A binder for this site on ferrous iron transport protein A, from Eubacteriales, must cover exposed nonpolar side chains on a loop and its neighbouring strands while accommodating the charged residues beside them. Excluding water favors the first task but penalizes any charge or backbone group left without a partner.

Target sequence: MNELIRLCDLQINKTAVVAEFCAGKMTQRINDLGIVEGSEITPVFIAPFGDPVAYSVKHTLIALRRKDSRLILVRCEDDI

Starting antibody Fv: VH: EVQLVESGGGLVQPGGSLRLSCAASGFTISSFYMHWVRQAPGKGLEWVASIHSGSGDISYADSVKGRFTISADTSKNTAYLQMNSLRAEDTAVYYCARGMDFTGPSEEDKKLYWGQGTLVTVSS VL: DIQMTQSPSSLSASVGDRVTITCRASQSIGNFLAWYQQKPGKAPKLLIYSASTLDSGVPSRFSGSRSGTDFTLTISSLQPEDFATYYCQQSYDTPYTFGQGTKVEIK

The predicted pose of the binder on its target:
């Protein structure tokens, strides 16, 4: 129901569900990290000087740079 | 223990060149972003350049692009800033910093570290 | 370039005072903001990253908050060792720009 946003645009400490990947072979590299459609993902730390951002996925921290996280579309569910 | 020691600063004429070194110990530099940040006397902070030598990521501030080159020598565990075509406005204390690695095994990997700085003066 | 406008440029306060420093971004930067403390002749020290996350070892009297493009560093009870210059820095996009600094002087 909610619109898709890029993972790099997700607010810190907000949990979203991975919905789509932008075209390209990066999808398999991202899937190999354990980030697949249906994964819950939460940005938890943003490094000074821009990159990387640490994301929590299934209680594991994964560092992604914005050039990669912009290719992941997520659905953030906001109630009330 | 993590340490960063800058060297190579000094007095140089406009148009000249200097190479700054940031000798690192207590960690492997290829695992971290390394940054250069400068501060002109009595002024604020200005980011200059960053490198992650393990991934090959490099970025520069527009004010130095084409004149400065950031690099690293992993065998010497040292980052460098080659500064060419120096101008008076490049006069500053230059700090080296090690970025955070949120996925590292230790808590010290998750901290930002700075060197003590090295002064570059560009003057006729 | 993203401009970071800090206010005030300087302030004087007494030990025990609540001190508030603000920083406004010229565009949306999310939580990609850090706060630093710098004392004369020393390298900057990271206080807060991700807008509100306190770096380890930093006293709990320091806090950060965000409202839209406005960011606030608060010192709840100023101590003598807090005399310093404070900088915000956006970490959203290159060049990673700093605010111009706020000098905190103790009366």
């Amino acid at each position: 129901m909610n619109e898709l946003i890029r993972l790099c645009d997700l607010q810190i400490n907000k949990t979203a569900v991975v919905a789509e990947f932008c075209a390209g072979k990066m999808t398999q590299r991202i899937n190999d990290l354990g980030i697949v459609e249906g994964s819950e993902i939460t940005p938890v730390f943003i490094a000074p000087f821009g990159d990387p951002v640490a994301y929590s996925v299934k209680h594991t921290l994964i560092a992604l740079r914005r050039k990669d996280s912009r290719l992941i579309l997520v659905r953030c569910e906001d109630d009330i | 223990e993590v340490q960063l020691v800058e060297s190579g600063g000094g007095l140089v004429q406009p148009g000249g060149s200097l190479r700054l070194s940031c000798a690192a110990s207590g960690f492997t530099i290829s695992s971290f972003y390394m940054h250069w940040v400068r501060q002109a006397p009595g002024k604020g902070l200005e980011w200059v350049a960053s490198i992650h030598s393990g991934s090959g990521d490099i970025s520069y501030a527009d004010s130095v692009k084409g004149r400065f080159t950031i690099s690293a020598d992993t065998s010497k565990n040292t980052a460098y800033l080659q500064m060419n075509s120096l101008r008076a406005e490049d006069t500053a204390v230059y700090y080296c910093a090690r970025g955070m690695d949120f996925t590292g095994p230790s808590e010290e990997d998750k901290k930002l570290y700075w060197g003590q700085g090295t002064l570059v003066t560009v003057s006729s | 370039d993203i401009q970071m406008t800090q206010s005030p440029s300087s302030l004087s306060a007494s030990v025990g005072d609540r001190v508030t420093i603000t920083c406004r971004a010229s565009q949306s930067i999310g939580n990609f903001l850090a706060w630093y403390q710098q004392k004369p002749g020393k390298a900057p020290k990271l206080l807060i990253y991700s807008a509100s996350t306190l770096d380890s070892g930093v006293p709990s009297r320091f806090s950060g908050s965000r409202s839209g493009t406005d960011f606030t560093l608060t010192i709840s009870s100023l101590q003598p060792e807090d005399f310093a210059t404070y900088y915000c820095q956006q970490s959203y996009d290159t060049p990673y720009t700093f605010g111009q600094g706020t000098k905190v002087e103790i009366k």

All structures and shifts in binding were computed, not measured. Numbering is sequential along each chain; H: and L: mark the binder's heavy and light chains, and unprefixed residues belong to the target.

In the starting model, the first running best, Phe49 sat between the variable domains in a pocket that included H:His35, H:Val37, H:Trp47 and L:Tyr96. CDR-H3 covered the nonpolar strands, and H:Asp57 paired with Arg65 and Lys67.

## Trial 1

Relative to the running best, H:H35R/L:F32Q/L:Y92Q was predicted to bind far worse. H:His35 had contacted Phe49, L:Phe32 had covered Ile46 and Val53, and the L:Tyr92 backbone had hydrogen-bonded to Arg66. The variant could not be placed reliably. Charge in the Phe49 pocket was a plausible cause, though not an isolated one.

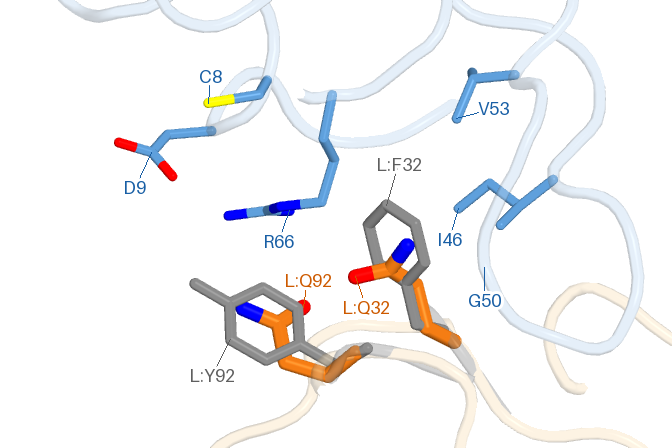
L:F32Q/L:Y92Q near Ile46, Val53 and Arg66, with old side chains gray, new ones orange and target residues blue. Here and below, any dashes link polar atoms that lie close in one sampled model; a bond that most other predictions lack is treated as absent in the text.

## Trial 2

With L:Y49T included, the binder was expected to track the running best closely. The framework tyrosine had rested against Phe45 and Pro48, whereas threonine only grazed Ile46 and Pro48. The ring thus appeared dispensable, but the change was not kept.

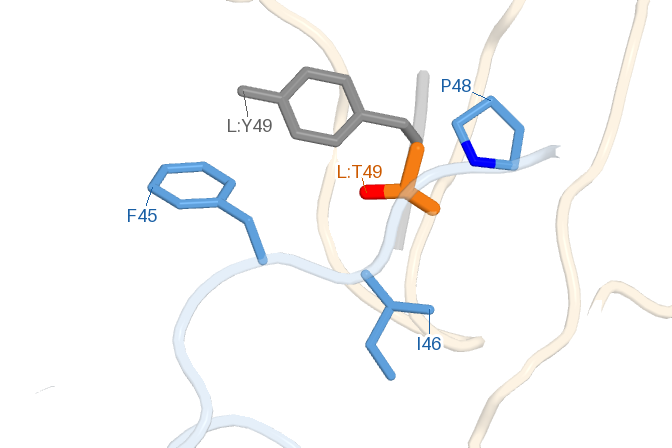
L:Y49T beside Phe45, Ile46 and Pro48.

## Trial 3

On computed evidence, H:T103L seemed neutral for binding. Both side chains at this CDR-H3 position met Leu61, Ile62 and Ala63, so the added hydrocarbon reached no new partner. Threonine stayed.

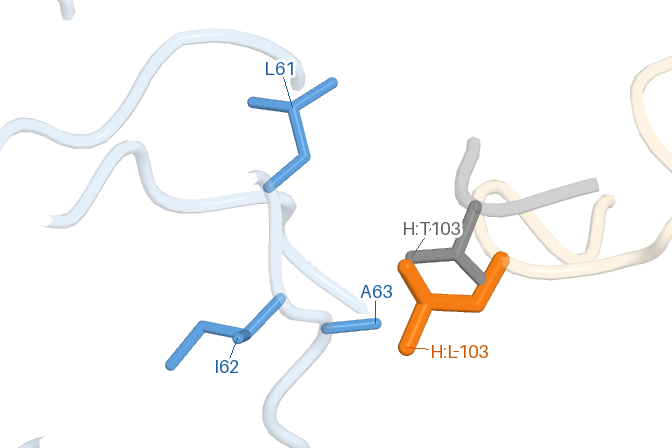
H:T103L against Leu61, Ile62 and Ala63.

## Trial 4

H:M100R/L:F32M in the binder was expected to lower affinity. H:Met100 in CDR-H3 had lain against Pro48, and L:Phe32 in CDR-L1 against Ile46 and Val53. No dependable pose emerged. Arginine may have suited this nonpolar surface poorly, although losing the ring could also have mattered.

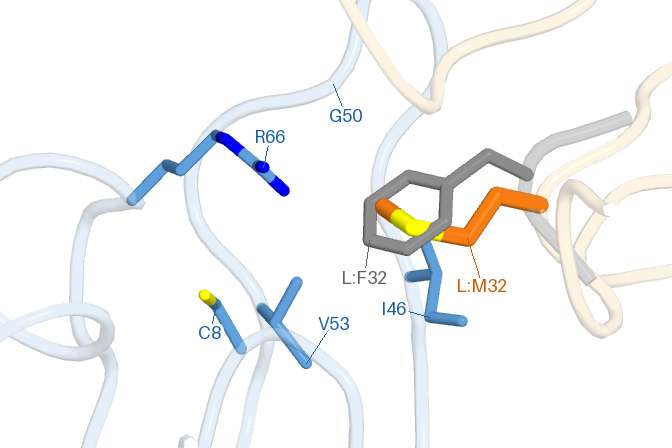
L:F32M near Ile46 and Val53.

## Trial 5

Following L:S91R/L:Y92R, the complex was predicted to be far less stable. In CDR-L3, L:Ser91 had fitted against Pro48 and Phe49, with a backbone-to-backbone hydrogen bond to Gly50. The new geometry was uncertain, but crowding of that loop and repulsion from Arg66 were both possible.

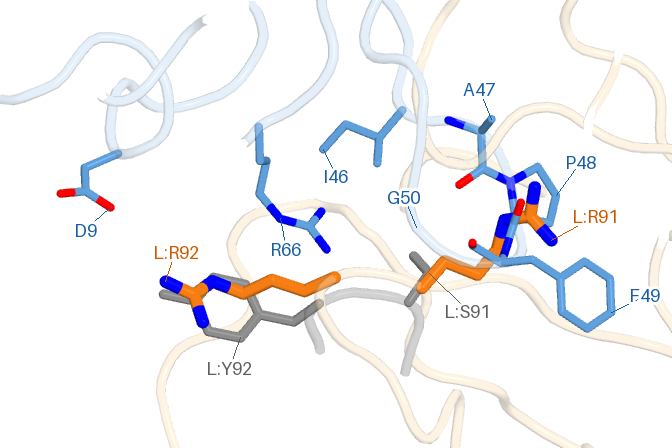
L:S91R/L:Y92R laid onto the earlier pose, near Pro48, Phe49, Gly50 and Arg66.

## Trial 6

The H:M100R/H:P105D/L:Y92R variant showed greatly reduced predicted binding and gave no trustworthy structure. H:Pro105 had made no lasting target contact, though it may have shaped CDR-H3. The arginines replaced partners of Pro48 and Arg66; each had appeared in an earlier loss, but neither was tested alone.

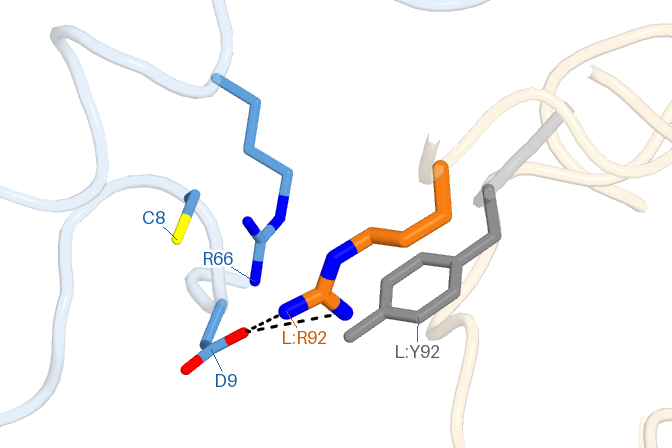
L:Y92R near Cys8, Asp9 and Arg66.

## Trial 7

Relative to the running best, H:G99I was predicted to bind about equally. Isoleucine reached Phe49 from CDR-H3, where glycine had lacked a steady contact, and H:Met100 gained Ala47. However, H:Phe102 lost Ile46 and H:Leu112 lost Phe49, suggesting that packing was merely redistributed. Glycine was retained.

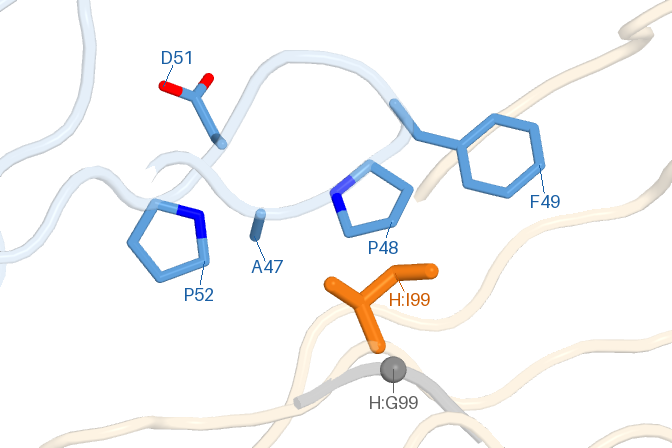
H:G99I beside Ala47, Pro48 and Phe49.

## Trial 8

With L:S91Q/L:Y92F included, the binder was expected to fall far short of the running best. Whether the contacts with Pro48, Phe49, Gly50 and Arg66 survived could not be established. Since neither change added charge, bulk at L:91 or loss of the tyrosine hydroxyl may have been responsible.

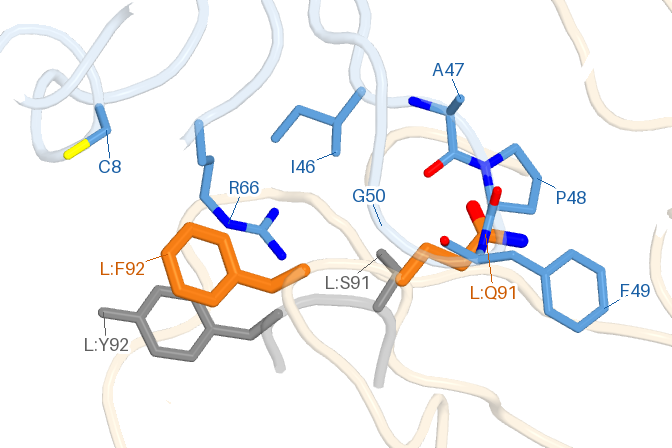
L:S91Q/L:Y92F laid onto the earlier pose, near Pro48, Phe49 and Arg66.

## Trial 9

In the calculation, L:F32N seemed to make little difference to binding. Asparagine kept the contact with Ile46 but not Val53, implying that an aromatic ring was not essential here. The starting design remained the running best.

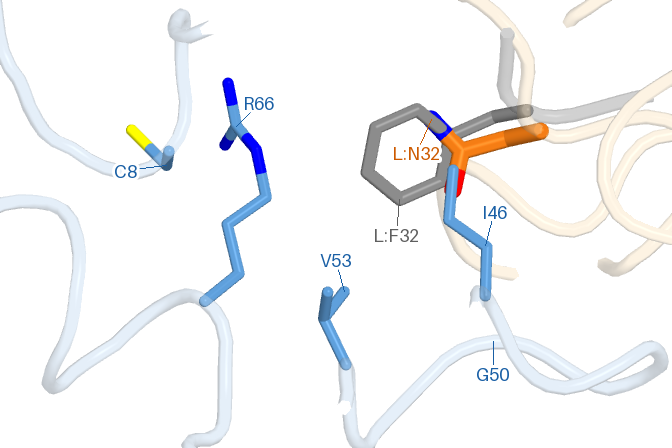
L:F32N beside Ile46 and Val53.

## Trial 10

H:F102I/H:T103F/L:S50V was expected to reduce affinity. H:Phe102 had spanned Phe45, Ile46, Ala47 and Ala54, H:Thr103 had met the Leu61 strand, and L:Ser50 in CDR-L2 had hydrogen-bonded to the Ile46 backbone. Without a credible pose, poor CDR-H3 fit could not be distinguished from loss of the serine hydroxyl.

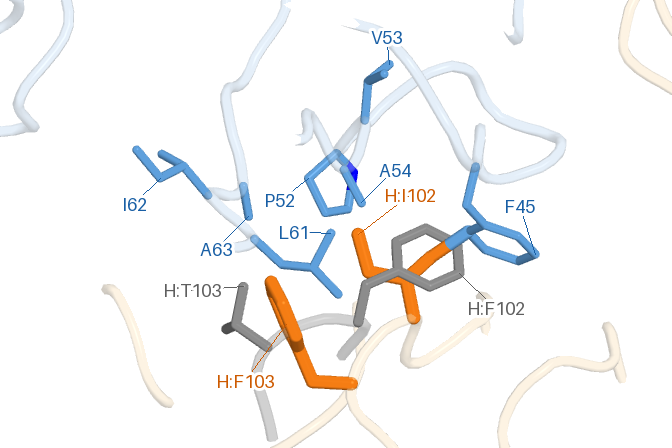
H:F102I/H:T103F near Phe45, Ala54, Leu61 and Ala63.

## Trial 11

Following H:F102L, the modelled complex was about equally stable. Leucine held Phe45 and Ala47 but gave up Ile46 and Ala54. New hydrogen bonds from H:Tyr33 to Arg65 and H:His35 to Asp51, with H:Met100 reaching Ala47, may have compensated. The change was not carried forward.

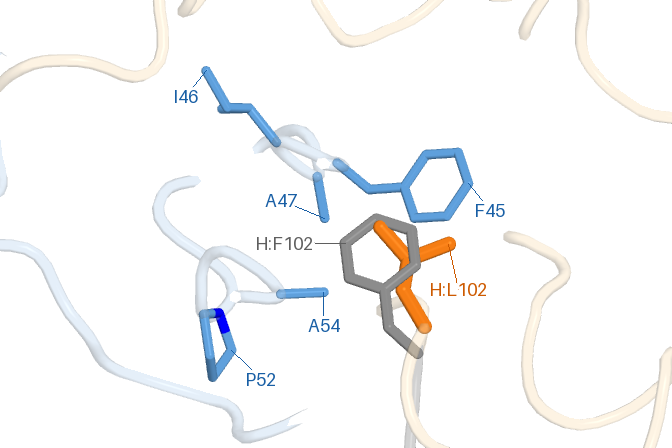
H:F102L among Phe45, Ile46, Ala47 and Ala54.

## Trial 12

The L:Y49N/L:S50T variant showed essentially unchanged predicted binding. Asparagine preserved the contacts with Phe45 and Pro48 and hydrogen-bonded to the Ile46 backbone. Threonine kept serine's bond to that backbone while touching Ile12 and Ile46. CDR-H3 also shifted, with H:Thr103 leaving Leu61. The contacts did not explain the lack of gain, and the running best stood.

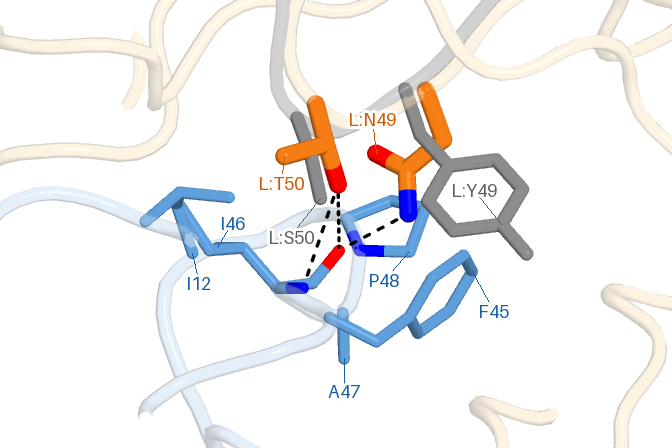
L:Y49N/L:S50T beside Ile12, Phe45, Ile46 and Pro48.

## Trial 13

Relative to the running best, L:N31D was predicted to bind better. Asparagine in CDR-L1 had simply leaned on Ile12; aspartate kept that contact and added a hydrogen bond to its backbone. A carboxylate is a strong acceptor for a backbone amide, which probably explained the gain. The change was carried forward.

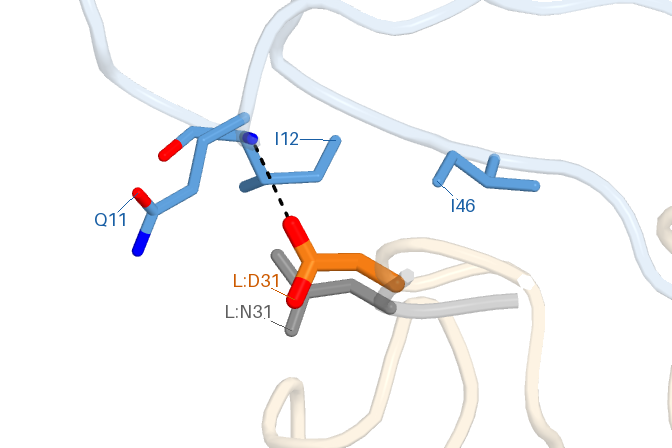
L:N31D beside Gln11, Ile12 and Ile46.

## Trial 14

With L:F32Y/L:Y96E added, the binder was expected to outbind the running best. L:Tyr32 still covered Ile46 and Val53 and now hydrogen-bonded to the Cys8 backbone. In CDR-L3, L:Glu96 kept tyrosine's contact with Phe49 but not Gly50, while L:Tyr49 lost Phe45. The new hydroxyl offered the simplest explanation, although the changes were not separated. Both were kept.

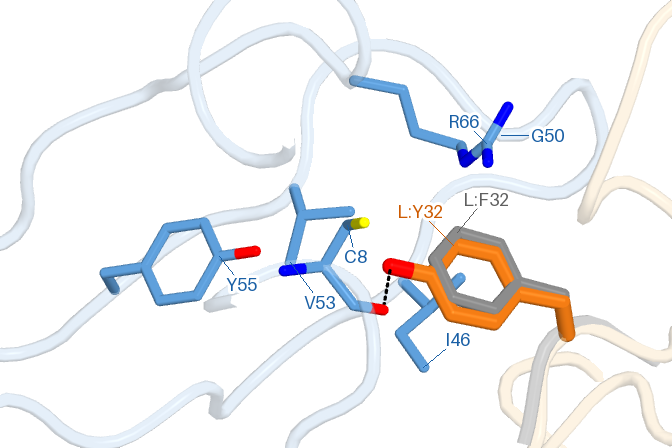
L:F32Y near Cys8, Ile46 and Val53.

## Trial 15

As modelled, H:S31N/H:Y33I/H:T103L seemed to help binding. In CDR-H1, neither residue at H:31 engaged the target steadily, and H:Ile33 touched only Asp51, where tyrosine had also met Pro52 and Arg65. H:Leu103 kept threonine's partners. H:Phe102 gained Ile46, Pro52 and Ala54, while the L:Ser91 hydrogen bond to Ala47 and the L:Asp93 salt bridge to Arg66 disappeared. Better seating of CDR-H3 may have outweighed these losses, but no single change could be credited, and H:T103L alone had earlier seemed neutral. All three were adopted.

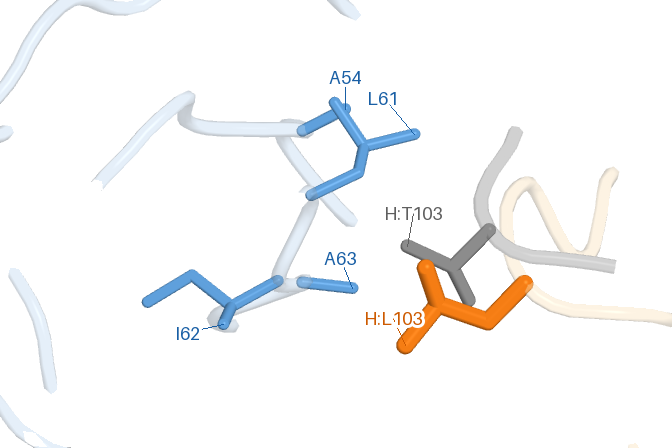
H:T103L near Ala54, Leu61, Ile62 and Ala63.

## Trial 16

H:I33D in the binder was expected to raise affinity. Aspartate exchanged isoleucine's contact with Asp51 for a salt bridge to Arg65, already a partner of H:Asp57. This charge pairing apparently outweighed the loss of the H:Ser55 hydrogen bond to Arg65 and of the L:Tyr32 contact with Val53. The change was kept.

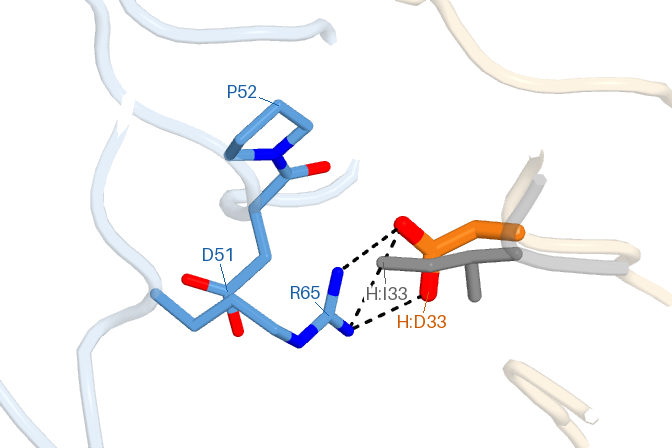
H:I33D beside Asp51, Pro52 and Arg65.

## The resulting interface

The best design overall carried H:S31N/H:Y33D/H:T103L/L:N31D/L:F32Y/L:Y96E. It was predicted to bind far better than the start, and its interface was modelled with confidence.

Final sequence: VH: EVQLVESGGGLVQPGGSLRLSCAASGFTISNFDMHWVRQAPGKGLEWVASIHSGSGDISYADSVKGRFTISADTSKNTAYLQMNSLRAEDTAVYYCARGMDFLGPSEEDKKLYWGQGTLVTVSS VL: DIQMTQSPSSLSASVGDRVTITCRASQSIGDYLAWYQQKPGKAPKLLIYSASTLDSGVPSRFSGSRSGTDFTLTISSLQPEDFATYYCQQSYDTPETFGQGTKVEIK

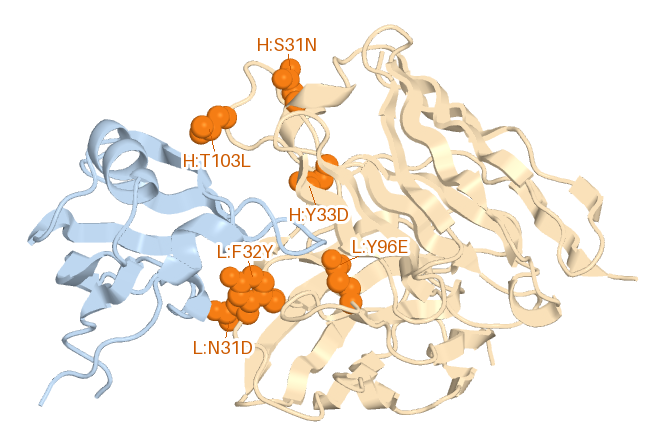
The final complex, with the target pale blue, the binder pale orange and side chains differing from the start as orange spheres.

The predictions favored preserving the pocket around Phe49, lined by H:His35, H:Val37, H:Trp47, H:Leu112, L:Gln89 and a small L:Ser91. They also favored nonpolar side chains at H:100, H:102 and H:103 over Pro48 and the strands, although leucine served at H:102 and threonine at H:103. The clearest gains came from polar partners around this core: aspartate at L:31 for the Ile12 backbone, and aspartate at H:33 joining H:Asp57 at Arg65. Tyrosine at L:32, reaching the Cys8 backbone, was favored together with glutamate at L:96.

Extra packing alone brought little predicted benefit. The combinations to avoid were those placing arginine at H:35 or H:100, enlarging L:Ser91, replacing L:Tyr92, or reshaping H:102 and H:103 while removing the L:50 hydroxyl, though each of these warnings rested on changes made together.